Designing a nanobody against a Streptomyces AbfB domain

This site poses a problem of mixed chemistry. An exposed stretch of strand offers backbone groups that need hydrogen-bond partners, while the side chains on and around it include hydrophobic residues, threonines and an arginine. A binder has to cover the nonpolar surface without leaving polar groups stranded.

The target was an AbfB domain-containing protein from Streptomyces sp. NRRL S-350, possibly just one domain of it: SPAGDKADATWIVRTGLADSSCLSFESANKPGQFLHHSAFELYLNADNGGGTFAQDATFCPTPGNSGQGSSFRSANYPTKYLRHYAYTAYIASNGGSNSWDSATSWAADTSWLVAQPWS

The starting binder was a 126-residue nanobody: QVQLQESGGGLVQAGGSLRLSCAASERLSRDNITGWFRQGPGKEREFAAAIALLLRETYYADSVKGRFTISRDNDKNTVYLQMNSLKPDDTAVYYCAASDEYVFGRYSEESEYDYWGQGTQVTVSS

Co-folded model of the target and the binder:
């Protein structure tokens, strides 16, 4: 789980809004609000019913990139994974052009241990 | 209301194996979590294993890791607990439990689970 995640979020695992084989994460603290990316940063907002929001809020589980836990690949940016980096969550490529795409510790930062709370 | 029915309990010698089944009366939500809890003589009920369908994840109490395997047959609305290398300490009533939704990380909390079976007795003789 991300260390220092300031959103005291407890996440309900939902069927993916854009792809029923994937997941979306609803905030238990703010029902109806889903984790989604915008400009590769993560936000919590209400489902507006639009296709773009649905795709931005859909993450496909894969074996953890570190070999432990799970990684969550963005449905609409399939080279980018949910990553905790510098106190904030992103979708990040391994070695892309953004600062949060840093290859340093990328595999570990994208591997989420299911037994730990995210808040 | 979903009803859960356990089966497969019984008497077995230490080192033996049993397979428990938990049949749901109707198809559960894809968002659900299903698990097994157990209550030994004079002990509080404790978590044993759970499976979360969407994540394709299985979870185990430390005391059963490597010996117990939870699995699911969606066609039959059934969850199984394969118990190998049984020990006398595994003697307990085993309860199947399920919830309409899975709150990430809370697989071992009894309060997470809305539906409970009546339990099946497993007795492991030394």
């Amino acid at each position: 789980s991300p260390a220092g995640d300031k959103a005291d979020a407890t996440w309900i695992v939902r069927t993916g809004l854009a792809d029923s084989s994937c997941l979306s994460f609803e905030s238990a603290n703010k029902p109806g609000q889903f984790l989604h990316h915008s400009a590769f940063e993560l936000y919590l907002n209400a489902d507006n019913g639009g296709g773009t929001f649905a795709q931005d809020a859909t993450f496909c589980p894969t074996p953890g990139n570190s070999g432990q836990g799970s990684s969550f690949r963005s449905a609409n940016y399939p080279t980018k994974y949910l990553r905790h980096y510098a106190y904030t969550a992103y979708i990040a490529s391994n070695g892309g052009s953004n600062s949060w795409d840093s290859a340093t510790s990328w595999a570990a930062d994208t591997s989420w241990l299911v037994a730990q709370p995210w808040s | 209301q979903v009803q859960l029915q356990e089966s497969g309990g019984g008497l077995v010698q230490a080192g033996g194996s049993l397979r428990l089944s938990c049949a749901a009366s109707e198809r559960l939500s894809r968002d659900n979590i299903t698990g097994w809890f157990r209550q030994g003589p004079g002990k509080e009920r404790e978590f044993a294993a759970a499976i979360a369908l969407l994540l394709r994840e299985t979870y185990y109490a430390d005391s059963v890791k490597g010996r117990f395997t939870i699995s699911r047959d969606n066609d039959k609305n059934t969850v199984y607990l394969q118990m190998n290398s049984l020990k006398p300490d595994d003697t307990a009533v085993y309860y199947c439990a399920a919830s309409d939704e899975y709150v990430f990380g809370r697989y071992s909390e009894e309060s997470e689970y809305d539906y409970w079976g009546q339990g099946t007795q497993v007795t492991v003789s030394s």

All structures and affinity changes here were computed, and none was measured. Residues are numbered sequentially along each chain, not by an antibody scheme.

In the starting model, Y102 and F104 of the binder's CDR3 formed backbone hydrogen bonds with the target strand at V13 and W11. In CDR2, L54 and L55 lay against target V13 and L23, and in CDR1, D31 paired with target R14 and T15. Each trial was built on and compared with the best design so far, called the template.

Trial 1. E101->I, in CDR3, left predicted affinity about the same. The glutamate had rested against target I12 and formed a salt bridge with R14. Isoleucine kept the I12 contact but could not form the bridge, and binder L54 also lost touch with target V13. The bridge may have been worth little, as is common for ion pairs exposed to water. The template kept E101.

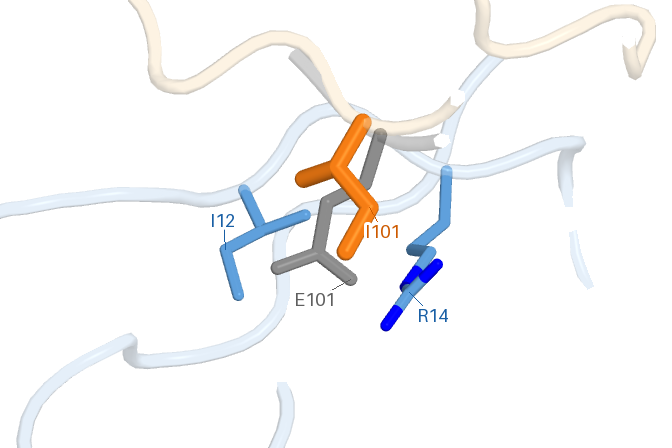
E101->I beside target I12 and R14, with the old side chain in gray, the new one in orange and target residues in blue. Only one of the repeated predictions is pictured each time, with dashes for its possible hydrogen bonds; a bond that most other predictions lack is treated as absent in the text.

Trial 2. L54->T, in CDR2, made no appreciable difference to predicted affinity. Leucine had spanned target V13, R14, T15 and L23, whereas the shorter threonine reached only T15 and L23. Binder L55 lost its V13 contact, and R56 gained a hydrogen bond to the backbone of target S21, which may have offset the reduced packing. The substitution was not kept.

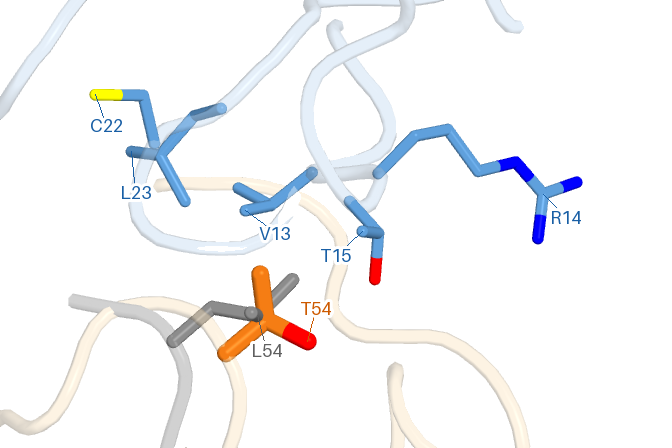
L54->T with target V13, R14, T15, C22 and L23.

Trial 3. With R30->T in CDR1, predicted affinity was again essentially unchanged. Arginine had donated a hydrogen bond to the backbone of S20, in a target loop, while threonine only grazed T15. A bond made by a long, flexible side chain can cost about as much in lost freedom as it returns, which may have applied here. R30 stayed.

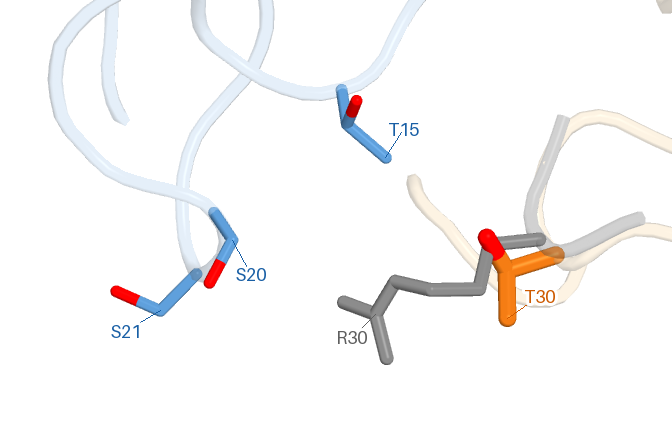
R30->T with target T15, S20 and S21.

Trial 4. E101->R was expected to enhance affinity. Arginine lay against target I12, as glutamate had, and the salt bridge to R14 disappeared. The contacts do not explain the gain, since isoleucine had also kept I12 and given up the bridge, to no benefit. Longer-range electrostatics or the shape of the loop could have been involved. This design became the template.

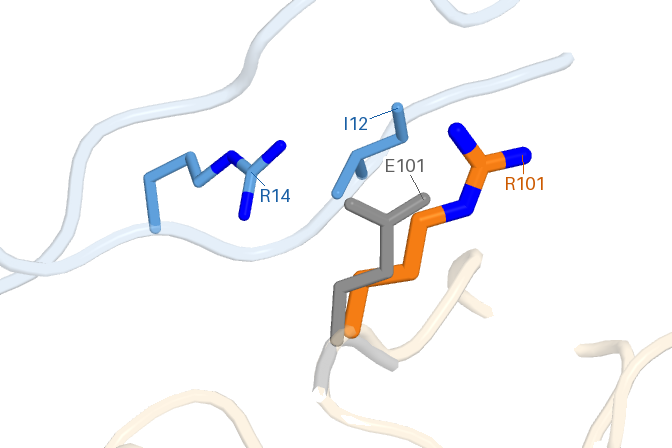
E101->R beside target I12 and R14.

Trial 5. V103->L and S108->L, made together in CDR3, gave a predicted loss. Valine had only brushed target T10, W11 and I12, and leucine made firmer contact with T10, I12 and A28. At 108, serine had sat against target P117, but leucine found no stable partner. Either substitution could have been responsible, and the added packing at 103 was not enough to carry the pair. Both were discarded.

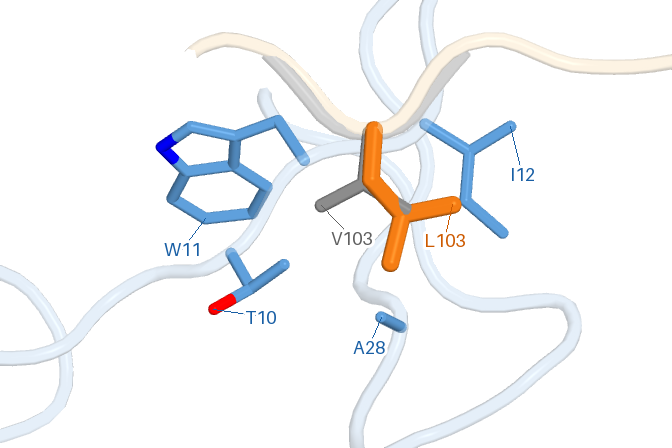
V103->L with target T10, W11, I12 and A28.

Trial 6. Predicted affinity was lower with R101->S. Where arginine had leaned on target I12, the small serine scarcely reached I12 or R14. This suggests that the position benefits from a side chain large enough to cover I12, although size alone would not account for arginine's advantage over glutamate and isoleucine. The template retained R101.

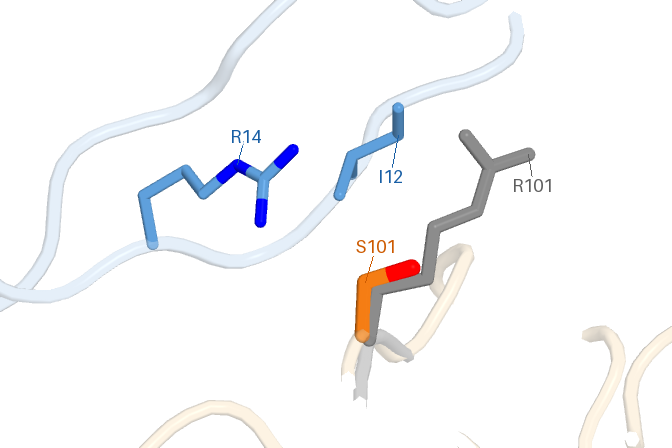
R101->S beside target I12 and R14.

Trial 7. Y102->R, in CDR3, produced a large predicted loss. Tyrosine had made a backbone hydrogen bond with target V13 and rested against that residue's side chain. The arginine variant could not be placed reliably on the target, so its contacts are unknown. Plausibly, a flexible, charged chain was a poor replacement for an aromatic ring on this nonpolar spot. Y102 was kept.

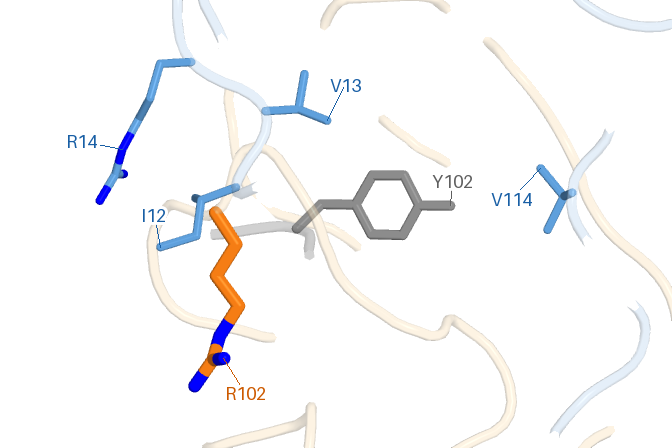
Y102->R, with the variant laid onto the earlier design's pose, near target I12, V13, R14 and V114.

Trial 8. A52->V in CDR2 and F104->I in CDR3 together raised predicted affinity. Neither residue at 52 made lasting contact with the target. Phenylalanine at 104 had touched target V13, F72, W112 and V114. Isoleucine preserved the backbone bond to W11 and the contacts with V13 and V114, but exchanged F72 and W112 for W11, F25 and W118. Elsewhere, binder L55 and E57 gained contact with target V114, and Y59 with A115. The hydrogen bond from binder E57 to target S70 was lost, as was the packing of Y102 against V13 and of Y107 against V114. The branched isoleucine may have fitted this hydrophobic patch better, or valine may have adjusted CDR2 from within, but the trial could not separate the two. Both entered the template.

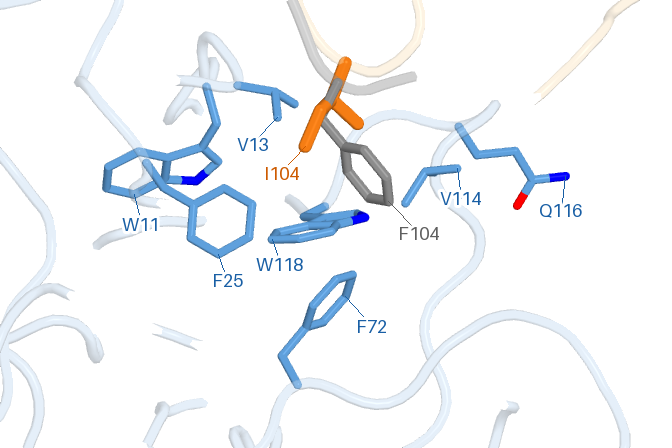
F104->I with target W11, V13, F25, F72, V114, Q116 and W118.

Trial 9. Y59->F, in CDR2, brought a predicted gain. Tyrosine had contacted target A115, and phenylalanine lay against both V114 and A115. These loop residues have nonpolar side chains, so removing the hydroxyl probably let the ring settle against them without the cost of stripping water from a polar group. F59 was carried forward.

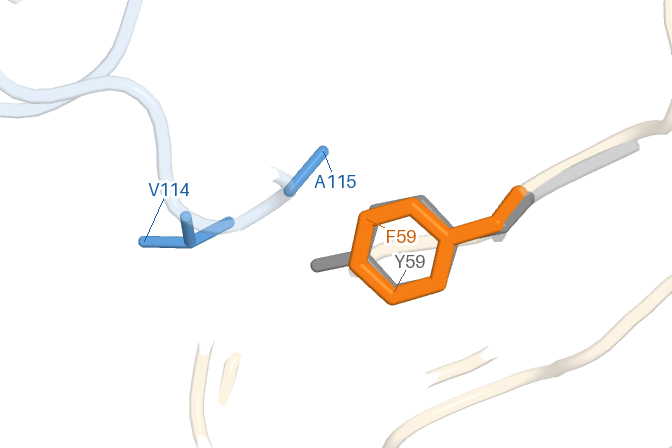
Y59->F against target V114 and A115.

Trial 10. The binder's D114->E, in CDR3, was neutral for predicted affinity. Neither acid engaged the target in any sustained way. Keeping the charge and adding a methylene group away from the interface apparently disturbed little. The template was unchanged.

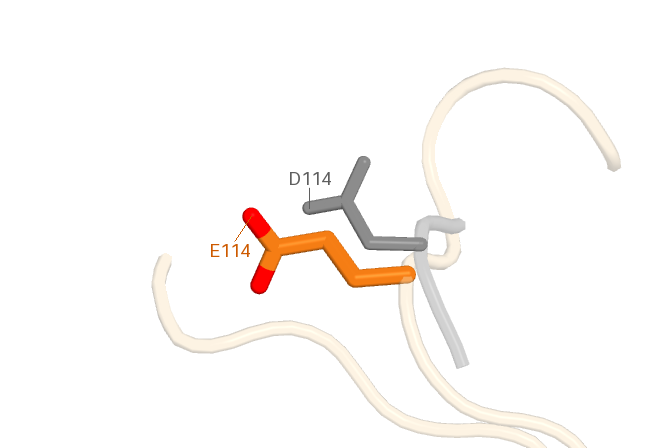
D114->E in the binder, with no target residue close enough to be drawn.

Trial 11. E112->L, also in CDR3, was expected to reduce affinity sharply. Neither glutamate nor leucine had a steady contact with the target, so direct interactions do not explain the result. The glutamate may have helped hold the long CDR3 in its binding shape, or an exposed leucine may have favored a different loop conformation. E112 stayed.

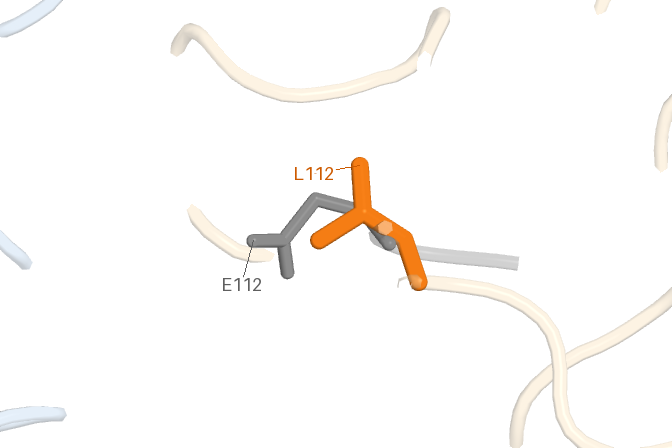
E112->L in the binder, with no target residue near enough to show.

Trial 12. S99->A, near the base of CDR3, had no clear effect on predicted affinity. Both side chains were small and stayed clear of the target, and the serine hydroxyl seemed dispensable. With nothing gained, the template kept S99.

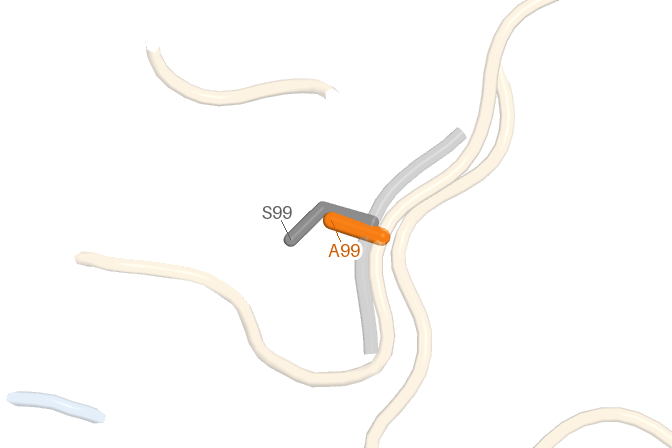
S99->A in the binder, with no target residue in drawing range.

Trial 13. Predicted affinity was far lower with Y102->M. In this template, tyrosine made its backbone bond with target V13 and also hydrogen-bonded to the backbone of target V114. Methionine kept the V13 bond but lost the one to V114, and the binder shifted on the target. Together with trial 7, this suggests that backbone pairing was not enough, and that the rigid ring, its hydroxyl or both helped to position the loop. Tyrosine was retained.

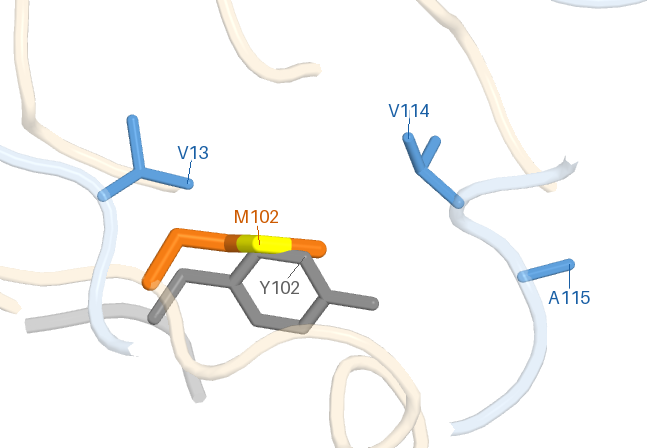
Y102->M with target V13, V114 and A115.

Trial 14. L54->Y led to a steep predicted loss. Leucine had fitted against target V13, R14, T15 and L23, whereas tyrosine only skimmed S20, L23 and P61. Binder L55 also came away from V13. Since the smaller threonine had been tolerated on an earlier template, the likeliest reading is that the aromatic ring was too bulky for the space. L54 remained.

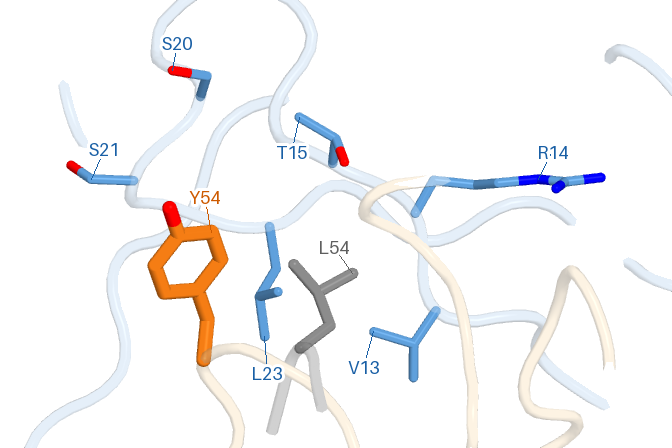
L54->Y with target V13, R14, T15, S20, S21 and L23.

Trial 15. F59->E cut predicted affinity heavily. Glutamate still touched target A115 but lost the contact that phenylalanine had made with V114. Binder L55 picked up target L23 and F72, E57 regained its hydrogen bond to S70, and L54 lost T15. Phenylalanine had thus outperformed both tyrosine and glutamate, consistent with a nonpolar surface that penalizes polar groups and especially charge. The substitution was dropped.

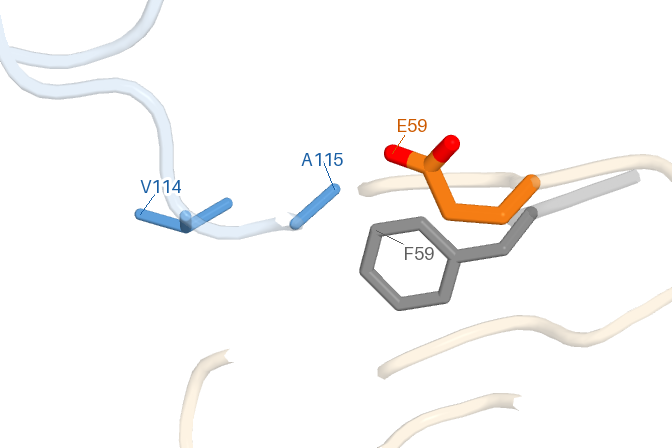
F59->E against target V114 and A115.

The best design overall was the template from trial 9, carrying A52->V, Y59->F, E101->R and F104->I. Its predicted affinity was far higher than that of the starting nanobody, and its interface was modelled with confidence.

Final sequence: QVQLQESGGGLVQAGGSLRLSCAASERLSRDNITGWFRQGPGKEREFAAAIVLLLRETFYADSVKGRFTISRDNDKNTVYLQMNSLKPDDTAVYYCAASDRYVIGRYSEESEYDYWGQGTQVTVSS

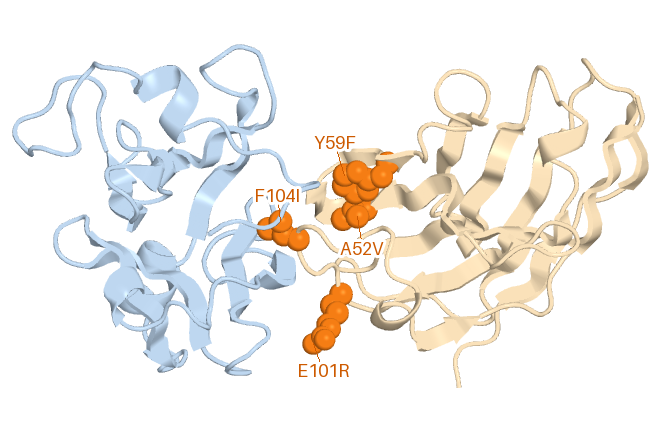
The whole final complex, with the target in pale blue, the binder in pale orange and the side chains that differ from the start as orange spheres.

For this target, the predictions favored a binder that paired its backbone with the strand at W11 and V13 and covered the nonpolar surface alongside. In CDR3, that meant tyrosine at 102, able to reach the backbone of target V114, and arginine at 101, lying over I12. Isoleucine at 104, against target V13, F25, V114 and W118, was favored in combination with valine at 52. In CDR2, the preference was for phenylalanine at 59, over target V114 and A115, and for a modestly sized residue such as leucine at 54. Binder D31 held target R14 and T15 in both the first and final models but was never varied, whereas the salt bridge from 101 and the R30 hydrogen bond appeared expendable.

The predictions argued against arginine or methionine at 102, a bulky ring at 54, an acid at 59, serine at 101, and the leucine pair at 103 and 108. They also favored keeping the binder's E112, even though it had no steady contact with the target.